Minibinder variants against a Streptomyces YcaO domain-containing protein

A tryptophan on a helix, flanked by leucine, alanine and threonine side chains, was the landmark of this site on a YcaO domain-containing protein from Streptomyces. The binder was an 87-residue minibinder made of helices and strands. All structures and effects on binding described here were computed from a model's assessment of the interface, and none was measured.

Target sequence: MHDEFLCHVTAYGVCGGRRIGVPLGTYRAPTLALALWWLRDRASWMAERLDPRPEAEHFPPSSLVPVADTVPDVPAALRTWCGDVDQQELVADELAAGRLVRIAVSDDTTEYELLAESVDALRMQRTIPALVMPVA

Starting binder sequence: SPEDELEGLDIETTIETLSPDREAVVVVARPRPGVAPAAGLRALEALERLNKPDLAASAANPDVDRVVQRLDPGRPVLTIRIARAKR

Structure prediction before any mutation:
Amino acid sequence: MHDEFLCHVTAYGVCGGRRIGVPLGTYRAPTLALALWWLRDRASWMAERLDPRPEAEHFPPSSLVPVADTVPDVPAALRTWCGDVDQQELVADELAAGRLVRIAVSDDTTEYELLAESVDALRMQRTIPALVMPVA
Amino acid sequence: SPEDELEGLDIETTIETLSPDREAVVVVARPRPGVAPAAGLRALEALERLNKPDLAASAANPDVDRVVQRLDPGRPVLTIRIARAKR
């Protein structure tokens, strides 16, 4: 059993030819269940900020811009990941085994990365396999 | 999956300073507004069950002074408090 999990969410873009990461949140989860909850909560939060549902009260309806059909649909990918039972079980199993999990979703300008890992595994500097959600 | 049931919860985690070298991690979980009362309670019960192995491991850690997880179904709320050495 691991005592804690470090979770990070980062948006990466290119600015002036360099890849720039903007931290969107961190969480030190005292249990695996809380780590998994936080990752899904963050994924849902990003999906809502990128593609607000019509009932989102803090955005006027006229300010909402639909994503073009030819652009990868990051909000849909994040929402699909949250509801994919097999992916959630895989993430849980990987974290419980002490391996780093990395879920990355990209559009044509930005990569969104969810990352979680055991604090104990970090101290031991273990080899890190990544779980990556494919996006075109 | 039990993890999917947790989507109906709002969970806050705070750090309380107890002394220069000691802290408490405090977790408070509640059903989100609009979640049906029975579904909210089931989510808290699922979270409680899922936390038990990890909290038991934390309680065995020599740097941890105390671990408490308490479900109050009447409010409803799940609270976790872990008193430990600062990390």
């Amino acid at each position: 059993m691991h005592d804690e999990f470090l979770c990070h969410v980062t948006a990466y873009g290119v600015c002036g030819g360099r890849r720039i990461g903007v931290p969107l949140g961190t969480y030190r989860a005292p249990t695996l269940a809380l780590a998994l909850w936080w990752l899904r909560d963050r994924a849902s939060w990003m999906a809502e900020r990128l593609d607000p549902r019509p009932e989102a009260e803090h955005f006027p309806p006229s300010s909402l811009v639909p994503v073009a059909d030819t652009v990868p649909d990051v909000p849909a990918a994040l929402r699909t990941w949250c509801g994919d039972v097999d992916q959630q079980e895989l993430v849980a199993d990987e974290l419980a085994a002490g391996r780093l999990v990395r879920i990355a979703v990209s559009d044509d300008t930005t990569e969104y990365e969810l990352l979680a890992e055991s604090v104990d595994a970090l101290r031991m500097q273990r080899t890190i396999p990544a779980l990556v959600m494919p996006v075109a | 999956s039990p993890e999917d049931e947790l989507e109906g919860l709002d969970i806050e985690t705070t750090i309380e300073t107890l002394s220069p070298d000691r802290e408490a991690v405090v977790v408070v979980a509640r059903p989100r507004p609009g979640v049906a009362p029975a579904a909210g309670l089931r989510a808290l019960e699922a979270l409680e069950r899922l936390n038990k192995p990890d909290l038991a491991a934390s309680a065995a850690n020599p740097d941890v002074d105390r671990v408490v997880q308490r479900l109050d179904p009447g409010r409803p709320v799940l609270t976790i408090r872990i008193a430990r050495a600062k990390r």

In the starting model, binder I11 lay against target W37 and L34, and binder V27 and L47 also met that leucine. The binder's second helix ran past target T31, L32 and A33, while binder R84 and R87 formed salt bridges with target E4. Each candidate was made from the best design so far, the incumbent, and compared with it. All mutations were in the binder.

D4L/R32L was predicted to be helpful. In the binder's first helix, D4 had only grazed target R40, C82 and V85, whereas leucine settled against target G83 and V85, and binder L6 gained contact with target W37. The loop mutation R32L gave up a salt bridge to target D41 and made no lasting contact in return. Leucine plausibly suited the nonpolar surface around target V85 better than a carboxylate did, but neither mutation was tested alone. Both were carried forward in the new incumbent.

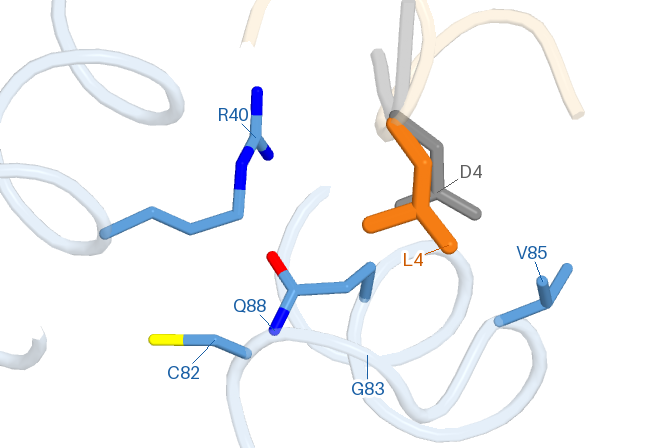
D4L is shown beside target R40, C82, G83, V85 and Q88, with the old side chain in gray, the new one in orange and target residues in blue. Only one of the repeated predictions is pictured each time, with dashes for its possible hydrogen bonds; the text goes by what most predictions agree on, which may be fewer bonds.

With L4Y/L6Y, predicted affinity fell sharply. In the incumbent's first helix, L4 had rested on target G83 and V85, and L6 on target W37. The candidate could not be placed reliably on the target, so its contacts were unknown. Tyrosine may have been too bulky at either position or both, and the leucines stayed.

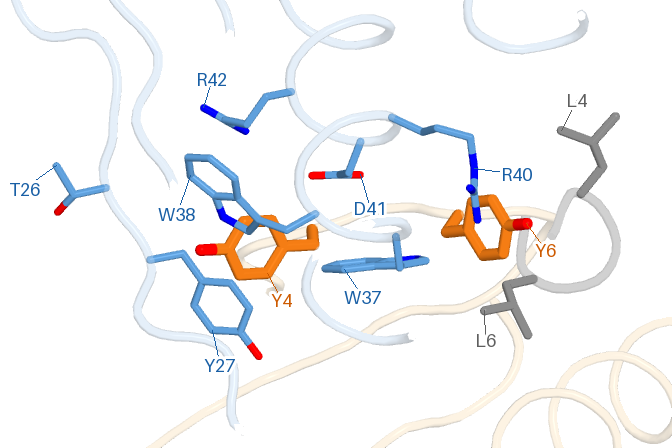
L4Y/L6Y is laid onto the incumbent's pose near target Y27, W37, W38, R40 and D41.

T13I was predicted to be very harmful. T13, in the binder's first strand, had both leaned on target Y27 and hydrogen-bonded to it. Isoleucine kept the branched shape but added bulk and lacked the hydroxyl, and no dependable binding arrangement emerged. This suggested that the spot favored a small polar side chain, and threonine was retained.

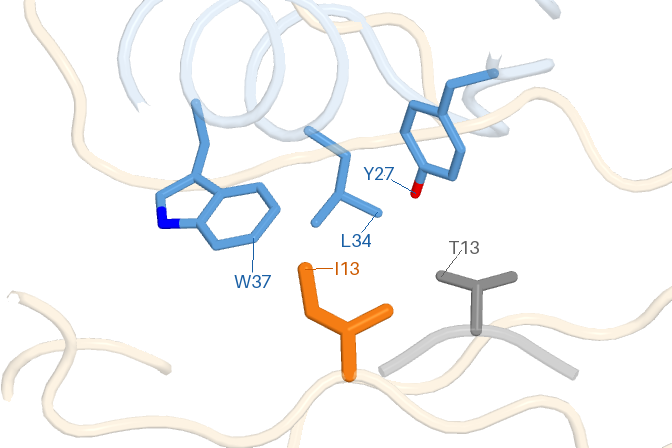
T13I is overlaid on the incumbent's pose with target Y27, L34 and W37.

Predicted affinity dropped steeply for I82M/R84E. In the binder's fourth strand, I82 had brushed target P30, and R84 had formed a salt bridge with target E4. The candidate's position on the target was uncertain. Turning an attractive charge pair into a repulsive one was a likely cause, although methionine could have contributed. Neither mutation was kept.

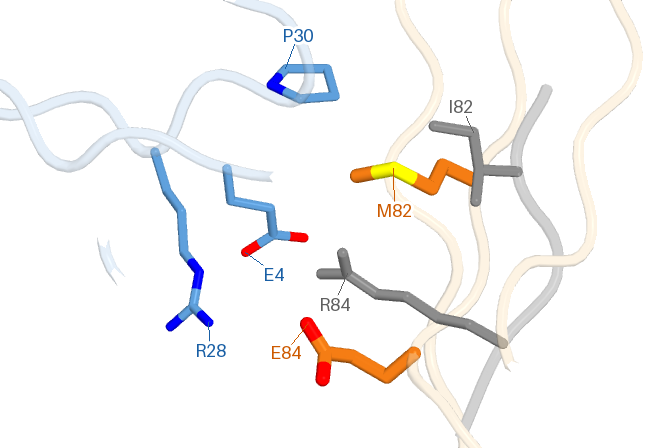
I82M/R84E is superimposed on the incumbent's pose beside target E4, R28 and P30.

S1D/L55F was predicted to do considerable harm. Binder S1, at the start of the chain, had touched target V85, and binder L55, in the second helix, had lain against target T31. The model gave no trustworthy complex. A new charge beside valine or a large ring beside threonine could each have been responsible, and the incumbent stood.

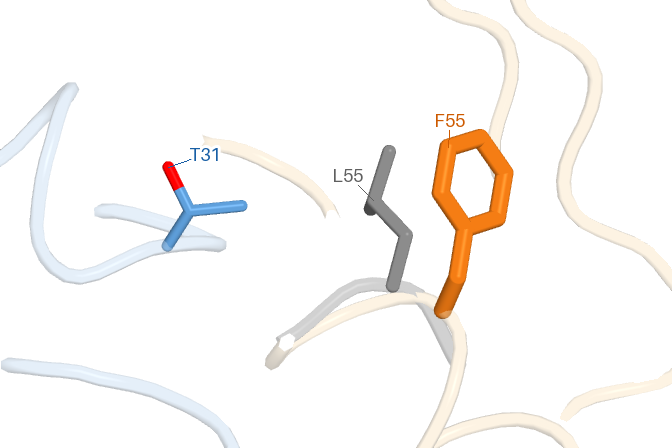
L55F is laid onto the incumbent's pose next to target T31.

R87M brought a large fall in predicted affinity. The binder's terminal arginine had paired with target E4 and lain against target R28, despite their like charges. Methionine removed that possible repulsion along with the means to form a salt bridge, and the candidate found no clear placement. The attraction to target E4 may have mattered more, and arginine remained.

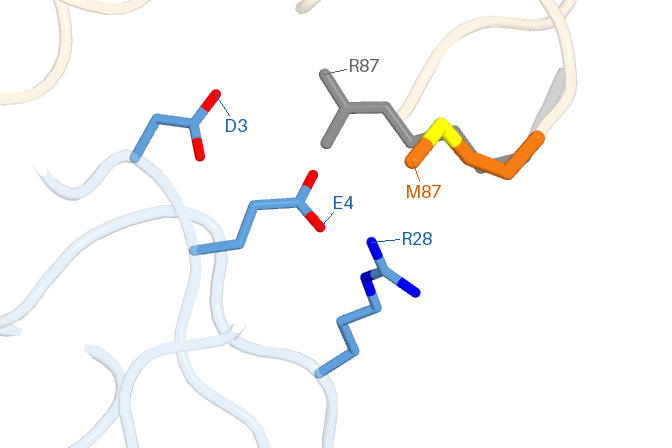
R87M is overlaid on the incumbent's pose with target D3, E4 and R28.

L4S/I82V was predicted to be strongly harmful and was set aside. Both mutations shortened binder side chains: L4 had covered target G83 and V85, and I82 had just reached target P30. No reliable complex showed what replaced those contacts. Losing the leucine's nonpolar surface was a reasonable explanation, but its share could not be separated from that of I82V.

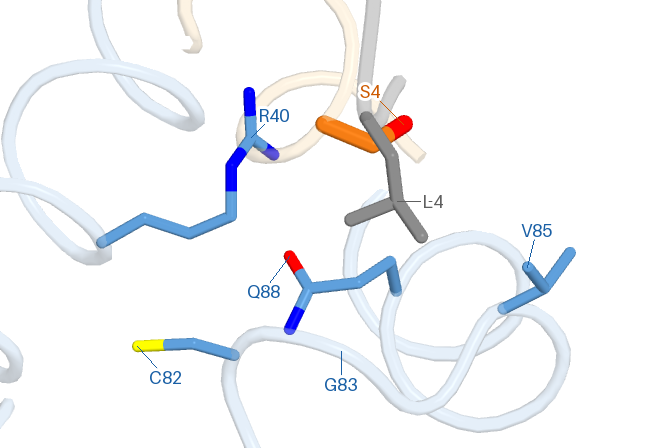
L4S is superimposed on the incumbent's pose among target R40, C82, G83, V85 and Q88.

For L50K, predicted affinity fell far below the incumbent's. L50, in the binder's second helix, had sat against target A33, and the lysine candidate had no well-defined binding mode. Alanine's methyl group offered nothing to compensate for burying a charge, which probably made lysine a poor neighbor. Leucine was kept.

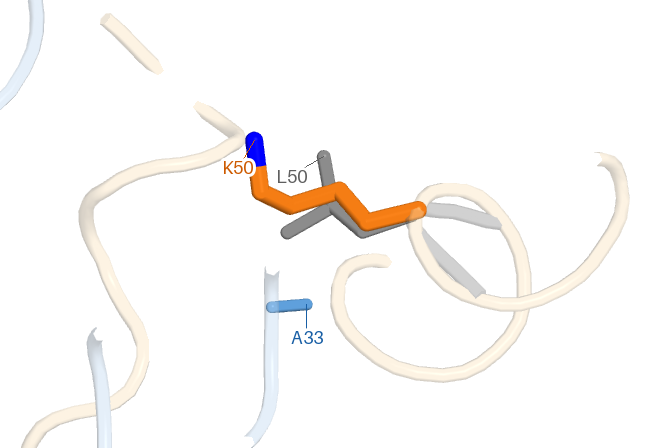
L50K is shown beside target A33.

S1D/D54A also lowered predicted affinity greatly. Binder S1 had contacted target V85, while D54, in the binder's second helix, had touched target T31 and hydrogen-bonded to the backbone of target L32. Alanine's side chain could not make such a bond, and the modelled placement was unreliable. Because S1D had appeared in another poor candidate, the loss could not be assigned to D54A alone. Both were discarded.

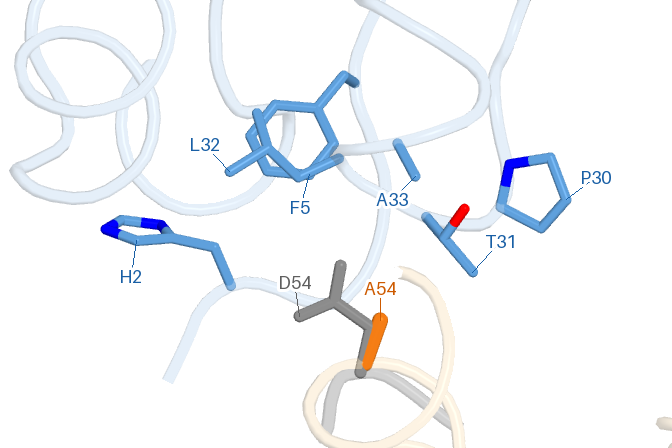
D54A is laid onto the incumbent's pose near target H2, F5, P30, T31, L32 and A33.

The prediction for V27K was severe harm. V27, in the binder's second strand, had joined binder I11 and L47 around target L34. With lysine there, the model could not settle on a complex, presumably because a long, charged side chain did not suit this hydrophobic cluster. The incumbent kept its valine.

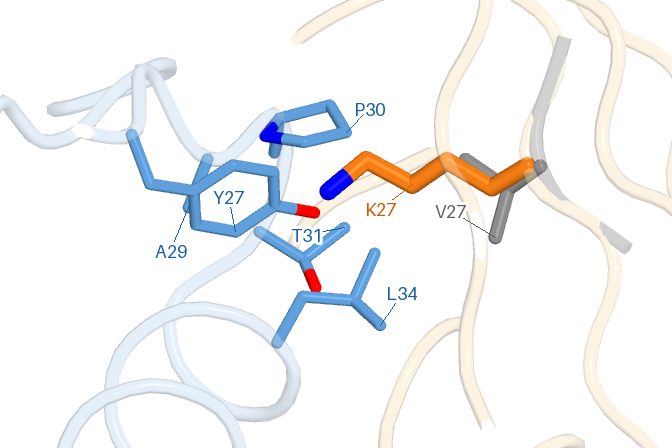
V27K is overlaid on the incumbent's pose with target Y27, A29, P30, T31 and L34.

I11Y was predicted to be highly harmful. Isoleucine in the binder's first strand had fitted against target L34 and W37, while the tyrosine candidate's placement remained in doubt. An aromatic ring might in principle have stacked with tryptophan, but the space apparently favored a compact aliphatic group. Isoleucine stayed.

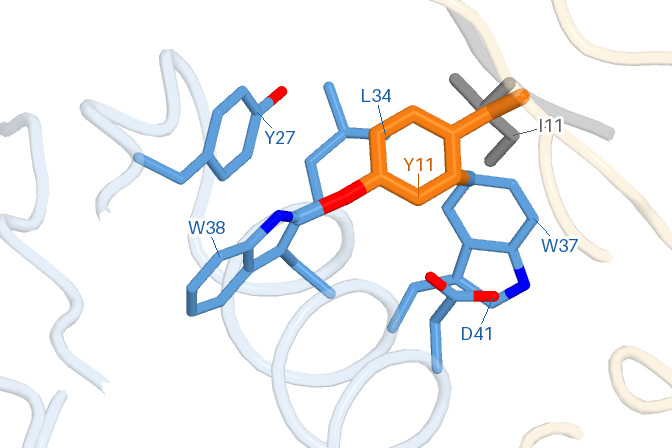
I11Y is shown with target Y27, L34, W37, W38 and D41.

With N61R, predicted affinity rose. N61, in a binder loop, had made no consistent contact with the target. Arginine reached alongside target D3 and formed salt bridges with both D3 and D120, which probably outweighed its proximity to the positive target R123. Elsewhere, binder L4 gained contact with target Q88, and binder R87 no longer held its charge close to target R28. This candidate became the incumbent, carrying D4L/R32L/N61R.

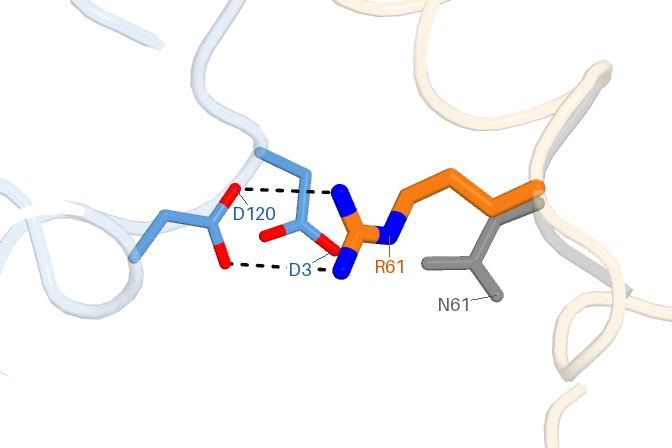
N61R is shown beside target D3 and D120.

S1T/R61K was predicted to be very harmful, although both substitutions were conservative. Binder S1 had touched target V85, binder R61 had bridged target D3 and D120, and the candidate yielded no convincing complex. Lysine may have spanned the aspartates less well than arginine's broad guanidinium group. That did not fully explain the result, since the earlier N61 design had docked without those bridges, and S1T may have contributed. Neither mutation was adopted.

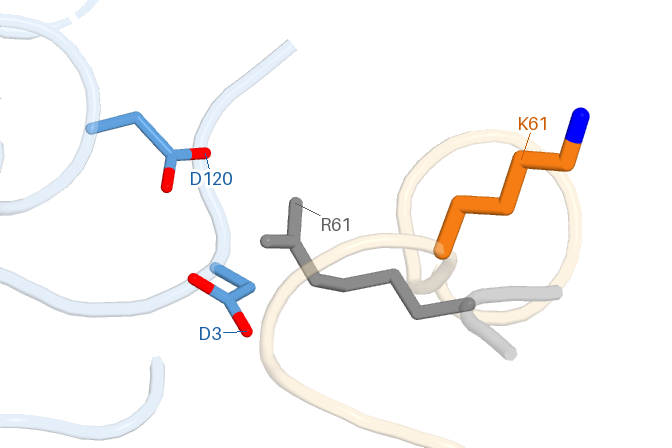
R61K is superimposed on the incumbent's pose with target D3 and D120.

A57P sent predicted affinity sharply down and was rejected. A57, in the binder's second helix, had rested against target M1, and the proline candidate could not be positioned with any certainty. Proline, with its constrained backbone and missing amide hydrogen, may have distorted the helix that also carried binder L50, N51, D54 and L55.

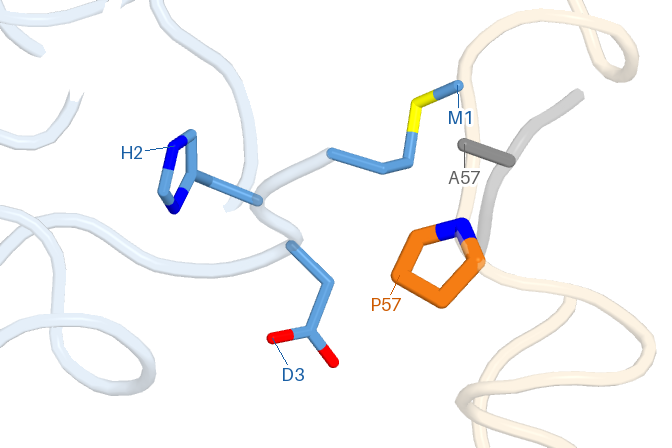
A57P is laid onto the incumbent's pose near target M1, H2 and D3.

R61H was predicted to be strongly harmful. Histidine lay against target H2 and lost the arginine's salt bridges to target D3 and D120. The binder also shifted: its L4 lost contact with target R40 and Q88, and its R87 lost a salt bridge to target D3. A shorter, mostly neutral side chain seemed unable to hold the acidic pair, and arginine stayed.

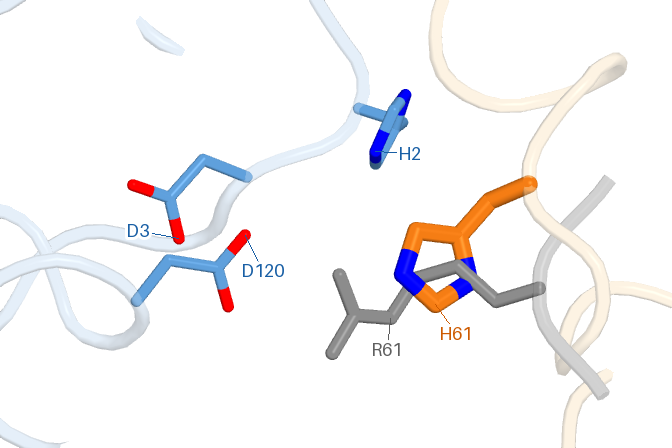
R61H is shown with target H2, D3 and D120.

S58H was predicted to be harmless, leaving the candidate about level with the incumbent. S58, in the binder's second helix, had only skimmed target D3 and P30. Histidine hydrogen-bonded to the backbone of both and lay against D3. The added contacts brought no clear advantage, perhaps because burying polar groups offset the gain, and the mutation was not carried forward.

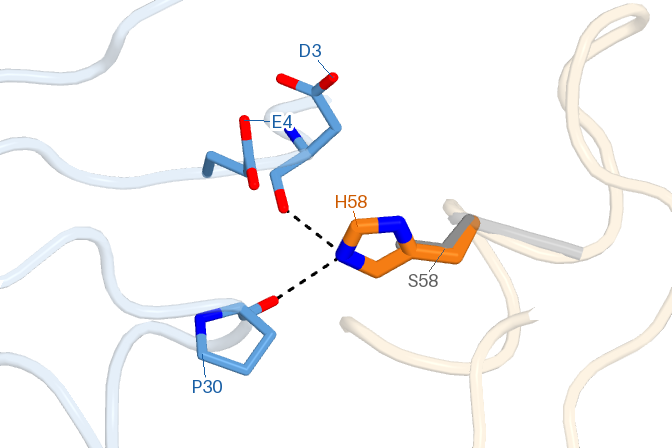
S58H is shown beside target D3, E4 and P30.

Predicted affinity fell a long way with L4K/R61M. Binder L4 had nestled among target R40, G83, V85 and Q88, and binder R61 had paired with target D3 and D120. The candidate had no credible docked position. Lysine brought a positive charge toward target R40, and methionine removed one from the aspartates, so either could have hurt. The incumbent was unchanged.

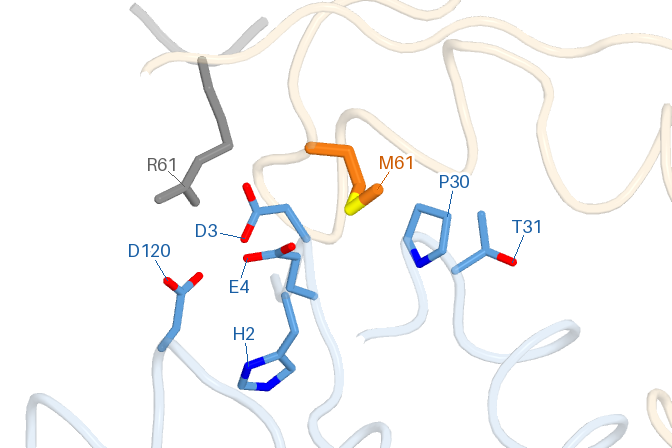
R61M is overlaid on the incumbent's pose with target H2, D3, E4, P30, T31 and D120.

The best design overall carried D4L/R32L/N61R. It was predicted to bind far better than the starting design, and its interface was modelled with confidence.

Final binder sequence: SPELELEGLDIETTIETLSPDREAVVVVARPLPGVAPAAGLRALEALERLNKPDLAASAARPDVDRVVQRLDPGRPVLTIRIARAKR

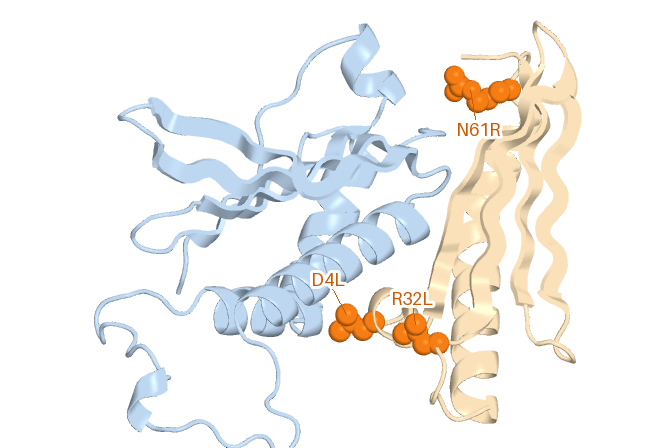
The whole final complex is shown with the target in pale blue, the binder in pale orange and the side chains that differ from the start as orange spheres.

Taken together, the predictions favored aliphatic side chains against the target's central helix: binder I11, V27 and L47 around target L34, binder L6 and I11 on target W37, and binder L50 on target A33. Beside that core, they favored threonine at binder position 13 for target Y27. The best design also held binder N51, D54 and L55 around target T31, and binder L4 against target G83 and V85, although none of those positions was changed alone.

At the acidic edge, the predictions favored arginine at binder position 61 for target D3 and D120, and at position 87 for target D3 and E4, with less direct support for binder R84. They weighed against lysine or tyrosine at the core positions where these were tried, proline at position 57 in the second helix, isoleucine in place of binder T13, and replacement of the arginines facing that acidic edge.